Substitutions in a minibinder directed at Escherichia coli SgcB

The target is SgcB, a putative phosphotransferase enzyme IIB component from Escherichia coli. The site is made mostly of helices and loops, in which methionine and leucine side chains lie among hydroxyl groups, exposed backbone and basic residues. All structures and outcomes described here are computed predictions, untested by experiment.

Target sequence: MKKILVACGTGMSTSTMIAHKLQEFLTEQGISATTAQCCLNEIPLNCNGMDLIVTSMRTNSDYGIPTLNGAALLTGINDDALKQQIKALLTQ

Starting minibinder, 91 residues: SREEREDERLIAMAKQTLRDMERLDTNSPEWYEKYLLLSYFYGEFKERVKKRGGRASRKLRAAEREARRAVAGYSGAYKAFVKRRDEKANQ

Helix 2 of the binder supplies most of the starting interface. Its Tyr32 and Glu33 form hydrogen bonds around target Gly9, Thr14 and Ser56. Binder Leu36, Leu37 and Tyr40 cover a surface that includes target Thr14, Met17 and Leu74, while binder Ser39 rests against target Thr75. On helix 3, binder Arg85, Asp86, Ala89 and Asn90 gather around target Arg58. Each variant is built from the best design so far, called the parent, and compared with it. Below, residues belong to the binder unless marked as the target's.

1. Predicted affinity following p.Glu33Thr and p.Ser39Ile turns out far lower. In the parent, Glu33 hydrogen-bonds to target Thr14, Ser56 and the Gly9 backbone, and Ser39 meets target Thr75. The variant cannot be placed reliably on the target. Threonine may be too short for the polar network, or isoleucine too bulky, but the effects cannot be separated.

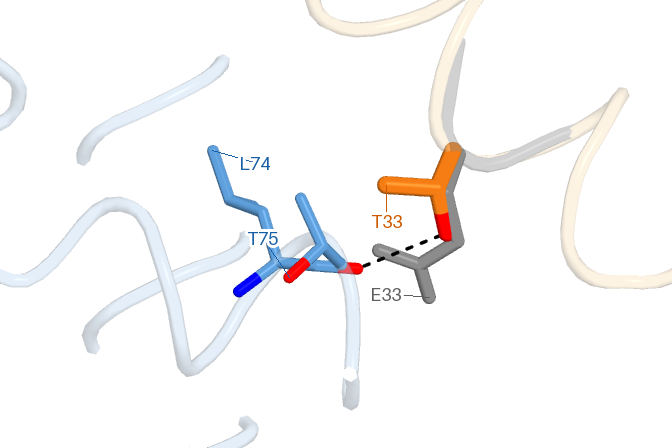
p.Glu33Thr, with the old binder laid onto the new pose, showing the old side chain in gray, the new one in orange and target Leu74 and Thr75 in blue. Only one of the repeated predictions is pictured each time, with dashes for its possible hydrogen bonds; some don't hold up in repeat predictions, and the text doesn't count them.

2. Together, p.Ser39Asn and p.Ala89Glu are predicted to render the binder far less potent at binding the target. Both enlarge small side chains, which lie against target Thr75 and Arg58, respectively. No dependable binding arrangement emerges, so there are no new contacts from which to assign the loss.

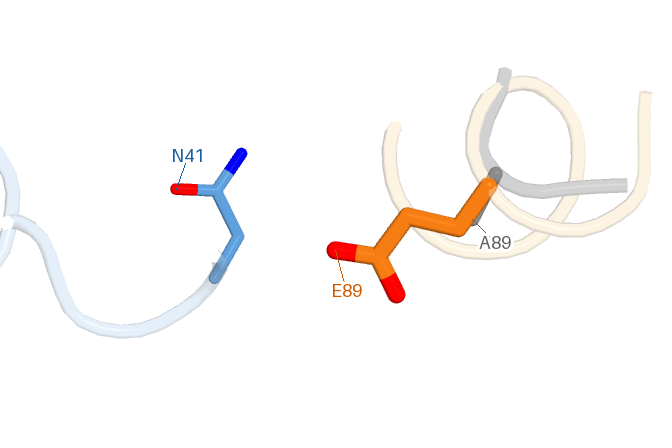
p.Ala89Glu and target Asn41, with the old binder laid onto the new pose.

3. In comparison to the parent, the binder carrying p.Asp86Tyr shows a large loss of predicted affinity. A neutral aromatic ring replaces the helix 3 carboxylate that forms a salt bridge with target Arg58. The variant's position on the target is uncertain, leaving the structural cause unresolved.

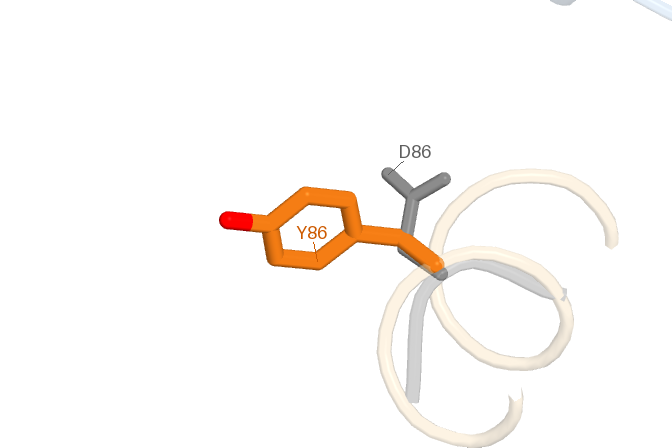
p.Asp86Tyr, with the old binder laid onto the new pose and no target residue near enough to draw.

4. The p.Pro29Asp variant is expected to gain affinity for the target. Pro29, on helix 2, only grazes target Met57, whereas aspartate settles against it, and Ala89 gains contact with target Asn60. Removing the rigid proline ring may let the binder sit closer to this loop. This variant becomes the parent.

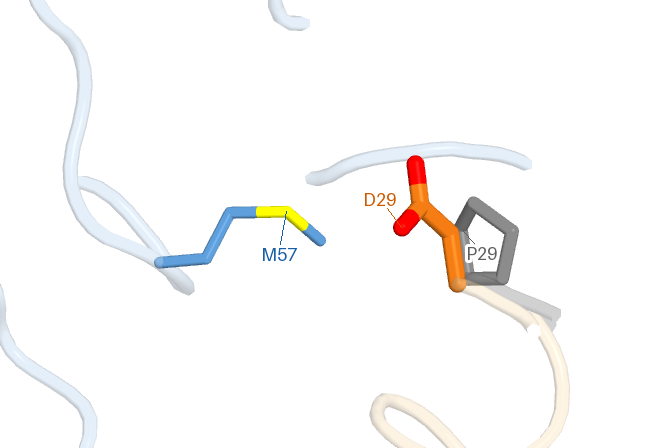
p.Pro29Asp beside target Met57.

5. Much weaker binding is computed for the combination of p.Tyr32Ala, p.Ser39Thr and p.Arg85Ala. Tyr32 and Arg85 each lie against target Met57 and hydrogen-bond to the adjoining backbone, at target Ser56 and Arg58, respectively. The alanines give up these interactions, although Thr39 adds a hydrogen bond to the backbone of target Leu74. Uncovering the loop plausibly contributes, but no substitution is isolated.

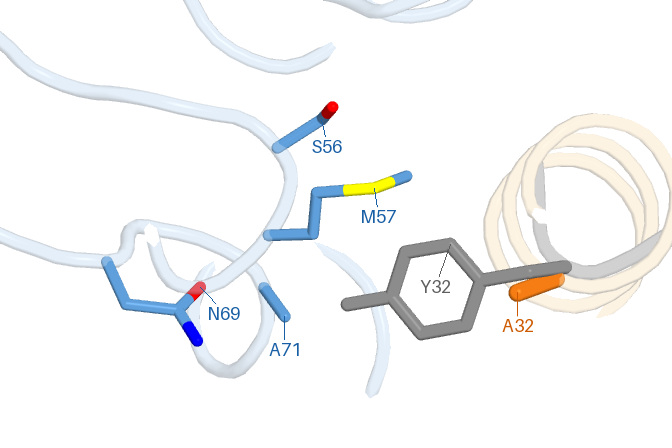
p.Tyr32Ala with target Ser56, Met57, Asn69 and Ala71.

6. The variant with p.Met13Val and p.Glu33Asn is modelled as by far the weaker binder. Met13, on helix 1, only brushes target Met17, while Glu33 makes several hydrogen bonds. The shorter, uncharged asparagine is therefore the likelier cause, although the new complex is too uncertain to confirm this.

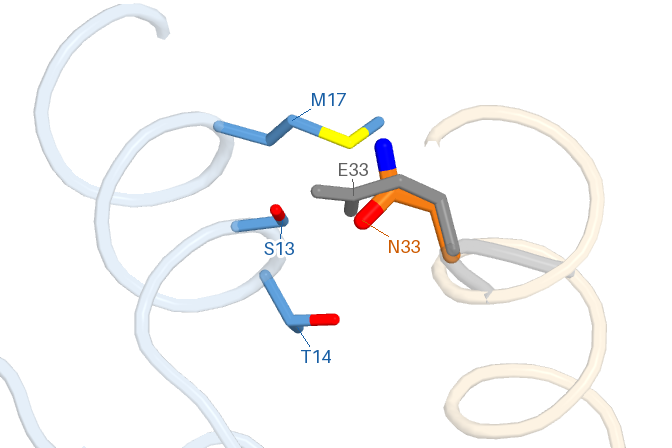
p.Glu33Asn with target Ser13, Thr14 and Met17, the old binder being laid onto the new pose.

7. Predicted affinity following p.Asp86Tyr, now in the Asp29 parent, turns out lower. Tyrosine lies against target Arg58 in place of the salt bridge. Tyr78 gains contact with target Thr75, but Ser39 loses it, and Ala89 parts from target Asn60. These scattered changes suggest that the ring shifts how the binder sits.

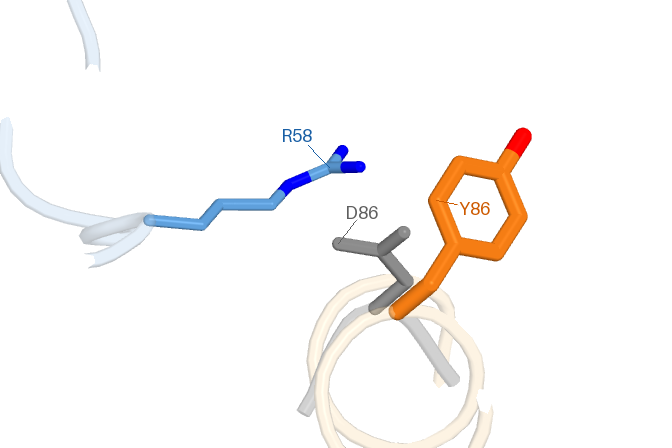
p.Asp86Tyr beside target Arg58.

8. Combined, p.Asp29Phe, p.Tyr32Asn and p.Arg85Tyr render the binder far less potent in predicted binding. Tyr85 preserves the contacts of arginine, but Phe29 only skims target Thr10 and Met57, and Asn32 has no lasting hold on the target. A new salt bridge from Glu44 to target Lys21 and a hydrogen bond from Tyr40 to target His20 apparently cannot offset the looser grip around target Ser56 to Arg58.

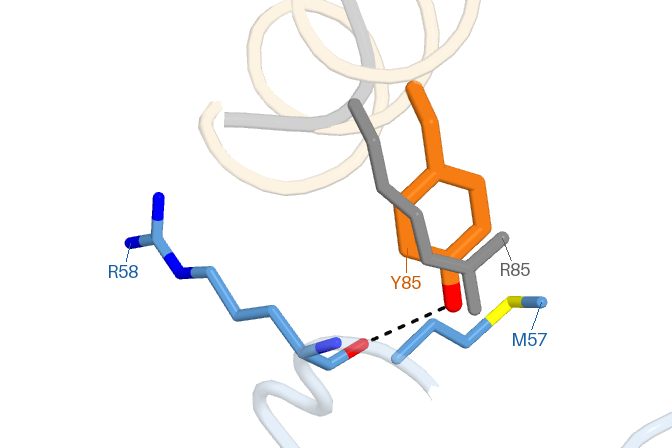
p.Arg85Tyr with target Met57 and Arg58.

9. In comparison to the parent, the binder carrying p.Asp86Arg shows essentially no change in predicted affinity. The salt bridge to target Arg58 disappears, as do the Asn90 hydrogen bond to that residue and the Ala89 contacts with target Asn60. Tolerance of a reversed charge suggests that the tyrosine penalty reflects shape more than the missing salt bridge. The parent is retained.

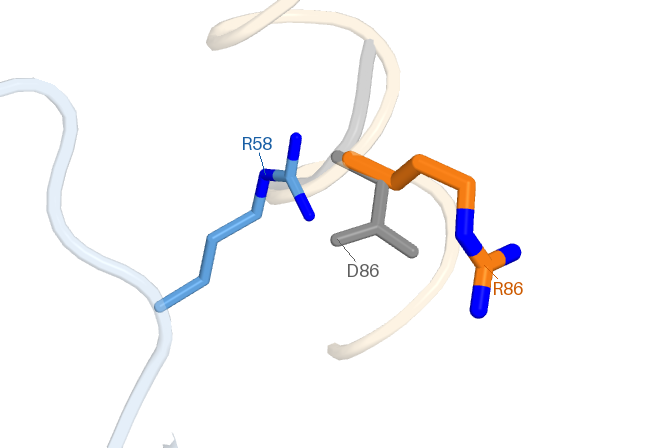
p.Asp86Arg beside target Arg58.

10. The variant with p.Ser39Val, p.Val82Gln and p.Arg85Lys is expected to suffer a large loss of affinity. Val39 still meets target Thr75, and position 82 stays off the interface. Lys85 lacks the hydrogen bond to the backbone of target Arg58. Elsewhere, Tyr32 releases target Ser56 and Glu33 loses its hydrogen bond to target Thr14, so a disturbance of helix 2 may be responsible.

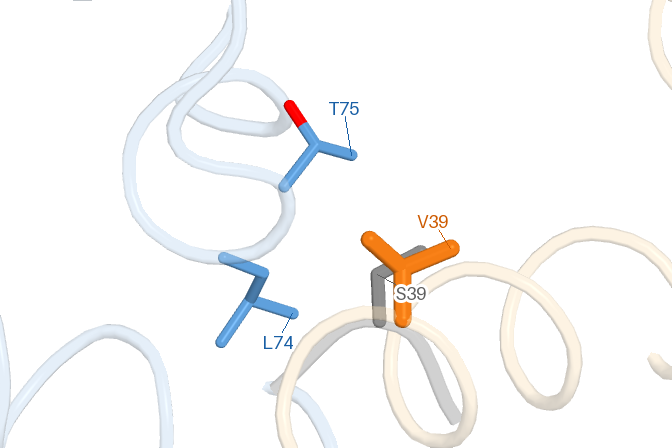
p.Ser39Val with target Leu74 and Thr75.

11. Predicted affinity following p.Arg2Glu, p.Tyr40Phe and p.Asp86Glu turns out lower. Position 2 makes no stable contact, Phe40 still covers target Met17, Lys21 and Leu74, and Glu86 keeps the salt bridge. However, Ala89 leaves target Asn60 and Asn90 loses its hydrogen bond to target Arg58. The same losses are tolerated in variant 9, so the contacts do not explain this result.

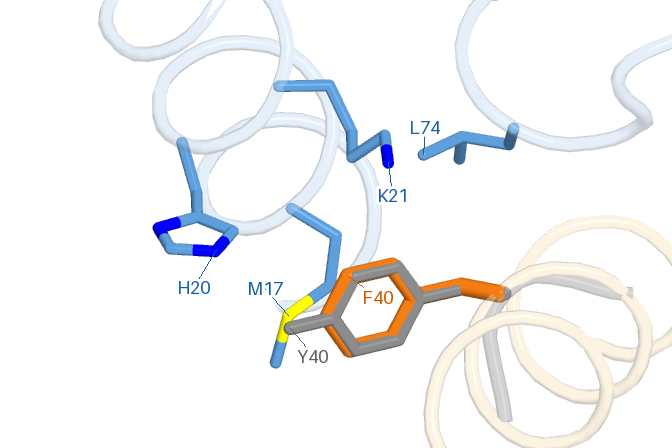
p.Tyr40Phe with target Met17, His20, Lys21 and Leu74.

12. Together, p.Asp29Tyr, p.Arg85Tyr and p.Asp86Tyr are predicted to render the binder far less potent. Tyr29 reaches target Gly9, Leu40, Ser56 and Met57, Tyr85 keeps the contacts of arginine, and Tyr86 rests on target Arg58. Meanwhile, target Thr14 loses its hydrogen bond with Glu33 and its contact with Leu36. The rings may win their new contacts by displacing the centre of helix 2.

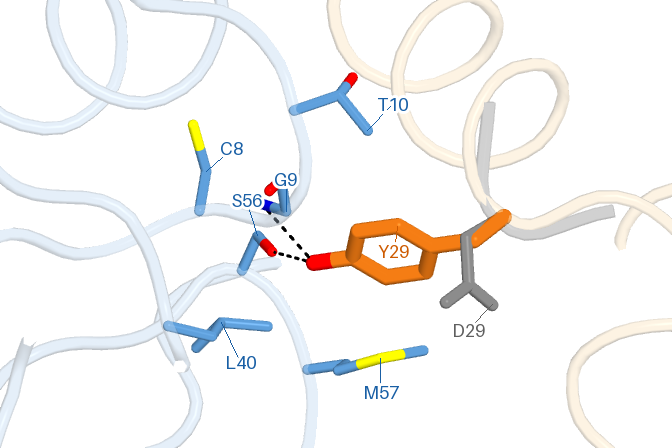
p.Asp29Tyr with target Cys8, Gly9, Thr10, Leu40, Ser56 and Met57.

13. In comparison to the parent, the binder carrying p.Arg5Glu, p.Glu64Phe and p.Ala89Leu shows a gain in predicted affinity. Near the end of helix 3, Leu89 keeps the contacts of alanine with target Arg58 and Asn60 and extends to target Thr59. Positions 5 and 64 lie off the interface. The larger nonpolar side chain may help, but indirect effects of the other two cannot be excluded. All three substitutions are carried forward.

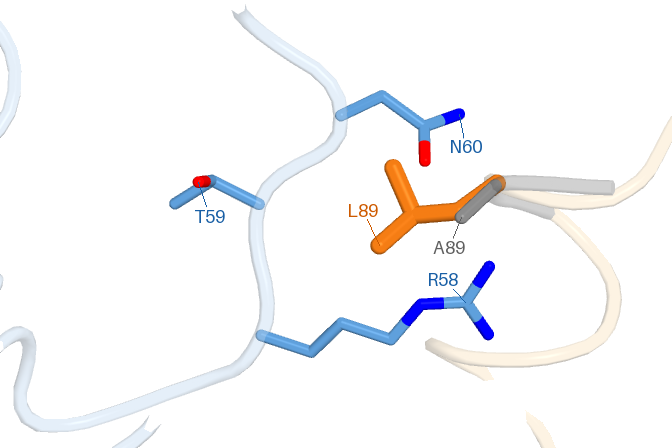
p.Ala89Leu with target Arg58, Thr59 and Asn60.

14. The p.Glu30Thr variant is expected to keep about the affinity of the parent. Either side chain at this helix 2 position only brushes target Thr10, which probably explains why its charge matters little. Ser39 loses contact with target Thr75 at no evident cost. The substitution is not kept.

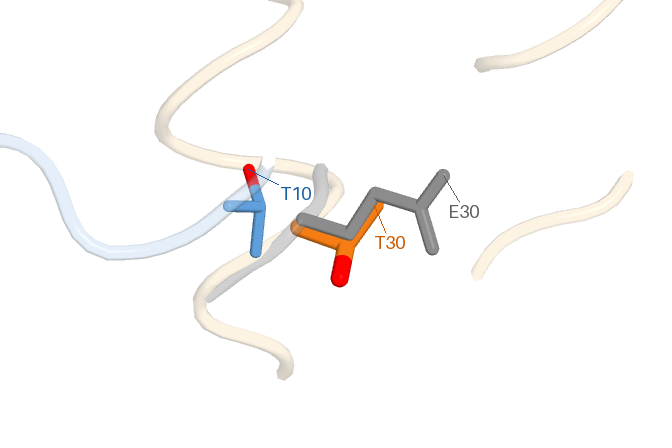
p.Glu30Thr beside target Thr10.

15. For p.Tyr74Asn, p.Arg85Gln and p.Leu89Ala, computed binding is essentially unaltered. Position 74 makes no lasting contact. Gln85 keeps the hydrogen bond to the backbone of target Arg58 but leaves target Met57, and Ala89 gives up target Thr59 and Asn60. This cautions against crediting leucine alone for variant 13. The parent stands.

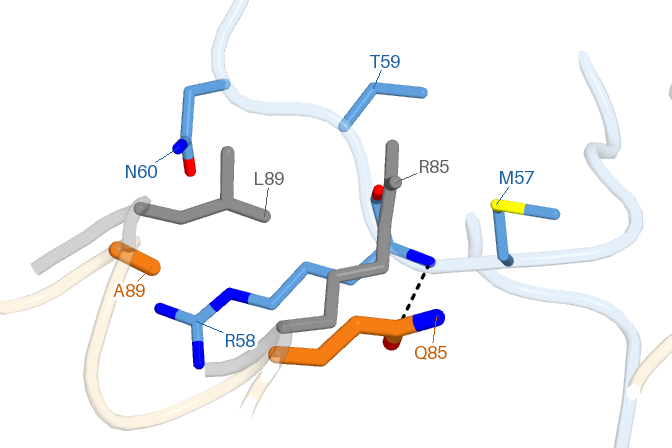
p.Leu89Ala and p.Arg85Gln with target Met57, Arg58, Thr59 and Asn60.

16. The variant with p.Tyr40Phe and p.Leu89Glu is modelled as neither stronger nor weaker than the parent. Phe40 covers the same target residues as tyrosine and also target His20, suggesting that the ring matters more than its hydroxyl. Glu89 still lies along target Arg58 and Thr59 and hydrogen-bonds to target Asn60. Neither substitution is kept.

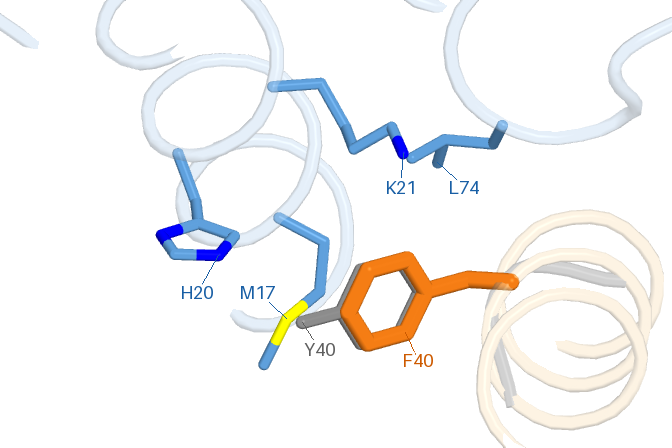
p.Tyr40Phe among target Met17, His20, Lys21 and Leu74.

17. Predicted affinity following p.Gly43Arg and p.Arg52Gln turns out slightly higher. Gly43, on helix 2, has no steady partner, whereas arginine hydrogen-bonds to the backbone of target Leu73 and Leu74, lies along target Thr75 and Gly76, and forms a salt bridge with target Asp79. Repulsion from nearby target Lys21 may limit the benefit. Position 52 stays off the interface, making Arg43 the likelier, though unproven, contributor. Both substitutions enter the parent.

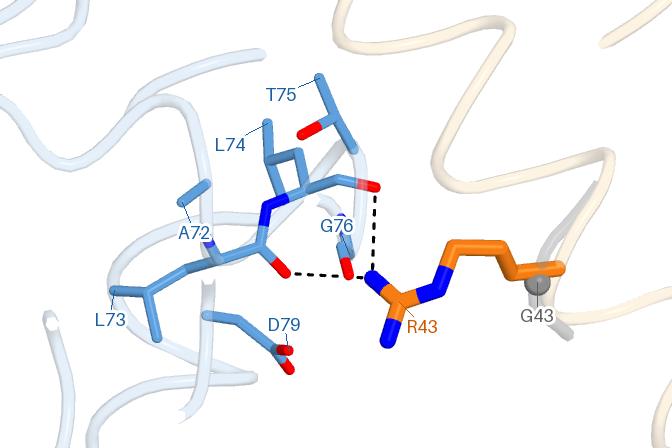
p.Gly43Arg with target Ala72, Leu73, Leu74, Thr75, Gly76 and Asp79.

18. On its own, p.Ser39Leu is predicted to render the binder less potent. Leucine still meets target Thr75, but Tyr32 and Leu36 lose packing against target Ser56, and Leu36 leaves target Thr14. Although Glu33 gains hydrogen bonds to target Thr10 and Gly11, the added bulk appears to lever helix 2 out of its former position.

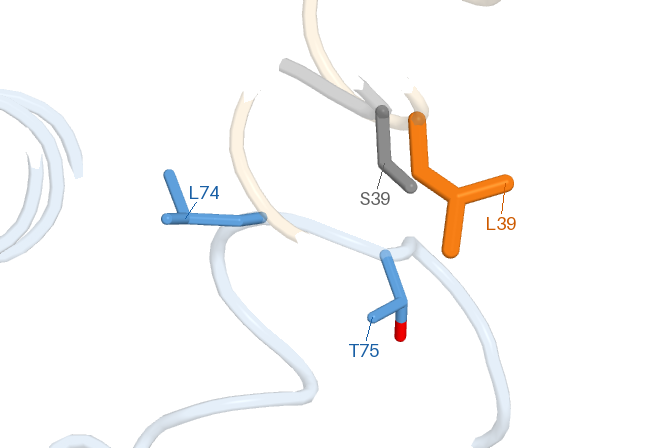
p.Ser39Leu with target Leu74 and Thr75.

19. In comparison to the parent, the binder carrying p.Lys15Arg and p.Arg85Gln shows no appreciable change in predicted affinity. Position 15, on helix 1, is outside the interface. Gln85 only grazes target Met57 and Arg58 and lacks the backbone hydrogen bond, while Glu30 gains contact with target Thr10 and Tyr40 bonds to target His20. The Arg85 contacts thus seem dispensable, or are offset here. The parent is retained.

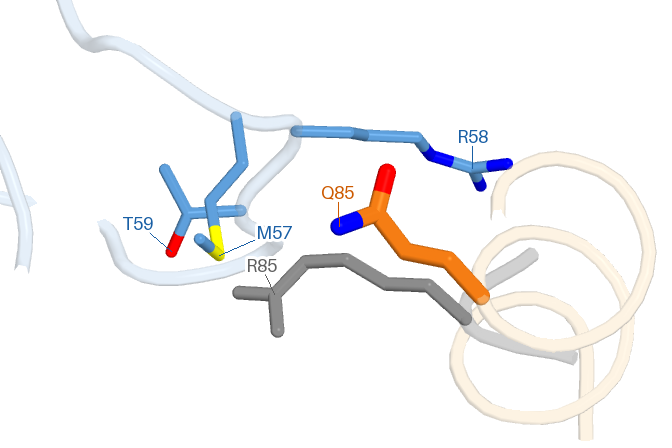
p.Arg85Gln with target Met57, Arg58 and Thr59.

The best design overall is variant 17, which carries p.Arg5Glu, p.Pro29Asp, p.Gly43Arg, p.Arg52Gln, p.Glu64Phe and p.Ala89Leu. It is predicted to bind far better than the starting design, and its interface is modelled with confidence.

Final sequence: SREEEEDERLIAMAKQTLRDMERLDTNSDEWYEKYLLLSYFYREFKERVKKQGGRASRKLRAAFREARRAVAGYSGAYKAFVKRRDEKLNQ

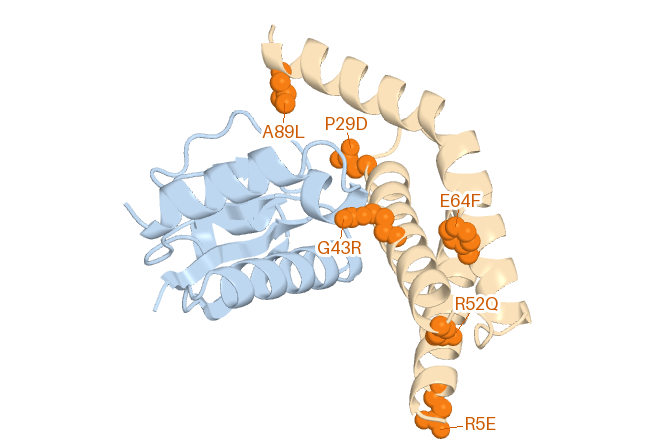
The final complex, with the target in pale blue, the binder in pale orange and side chains that differ from the start as orange spheres.

The predictions favor a binder whose helix 2 stays closely seated across the site. Tyr32 offers a ring and a hydrogen bond at target Ser56 and Met57, and Glu33 offers a long acidic side chain to target Gly9 and Ser56. Every variant replacing either fares far worse, although always with other substitutions present. Leu36 and Leu37, never varied, supply nonpolar packing alongside an aromatic ring at position 40. At the edges, aspartate is favored over proline at 29, and arginine at 43, reaching the target backbone and target Asp79, accompanies a slight gain.

Helix 3 appears more permissive along the target loop from Met57 to Asn60. The best design uses Arg85, Asp86, Leu89 and Asn90, but glutamine at 85, arginine at 86, and alanine or glutamate at 89 each occur in variants that match their parents. The predictions disfavor enlarging Ser39, placing tyrosine at 86 and introducing several aromatic rings around target Met57 at once. Added contacts tend not to help when they come with a weaker hold by Tyr32, Glu33 and Leu36.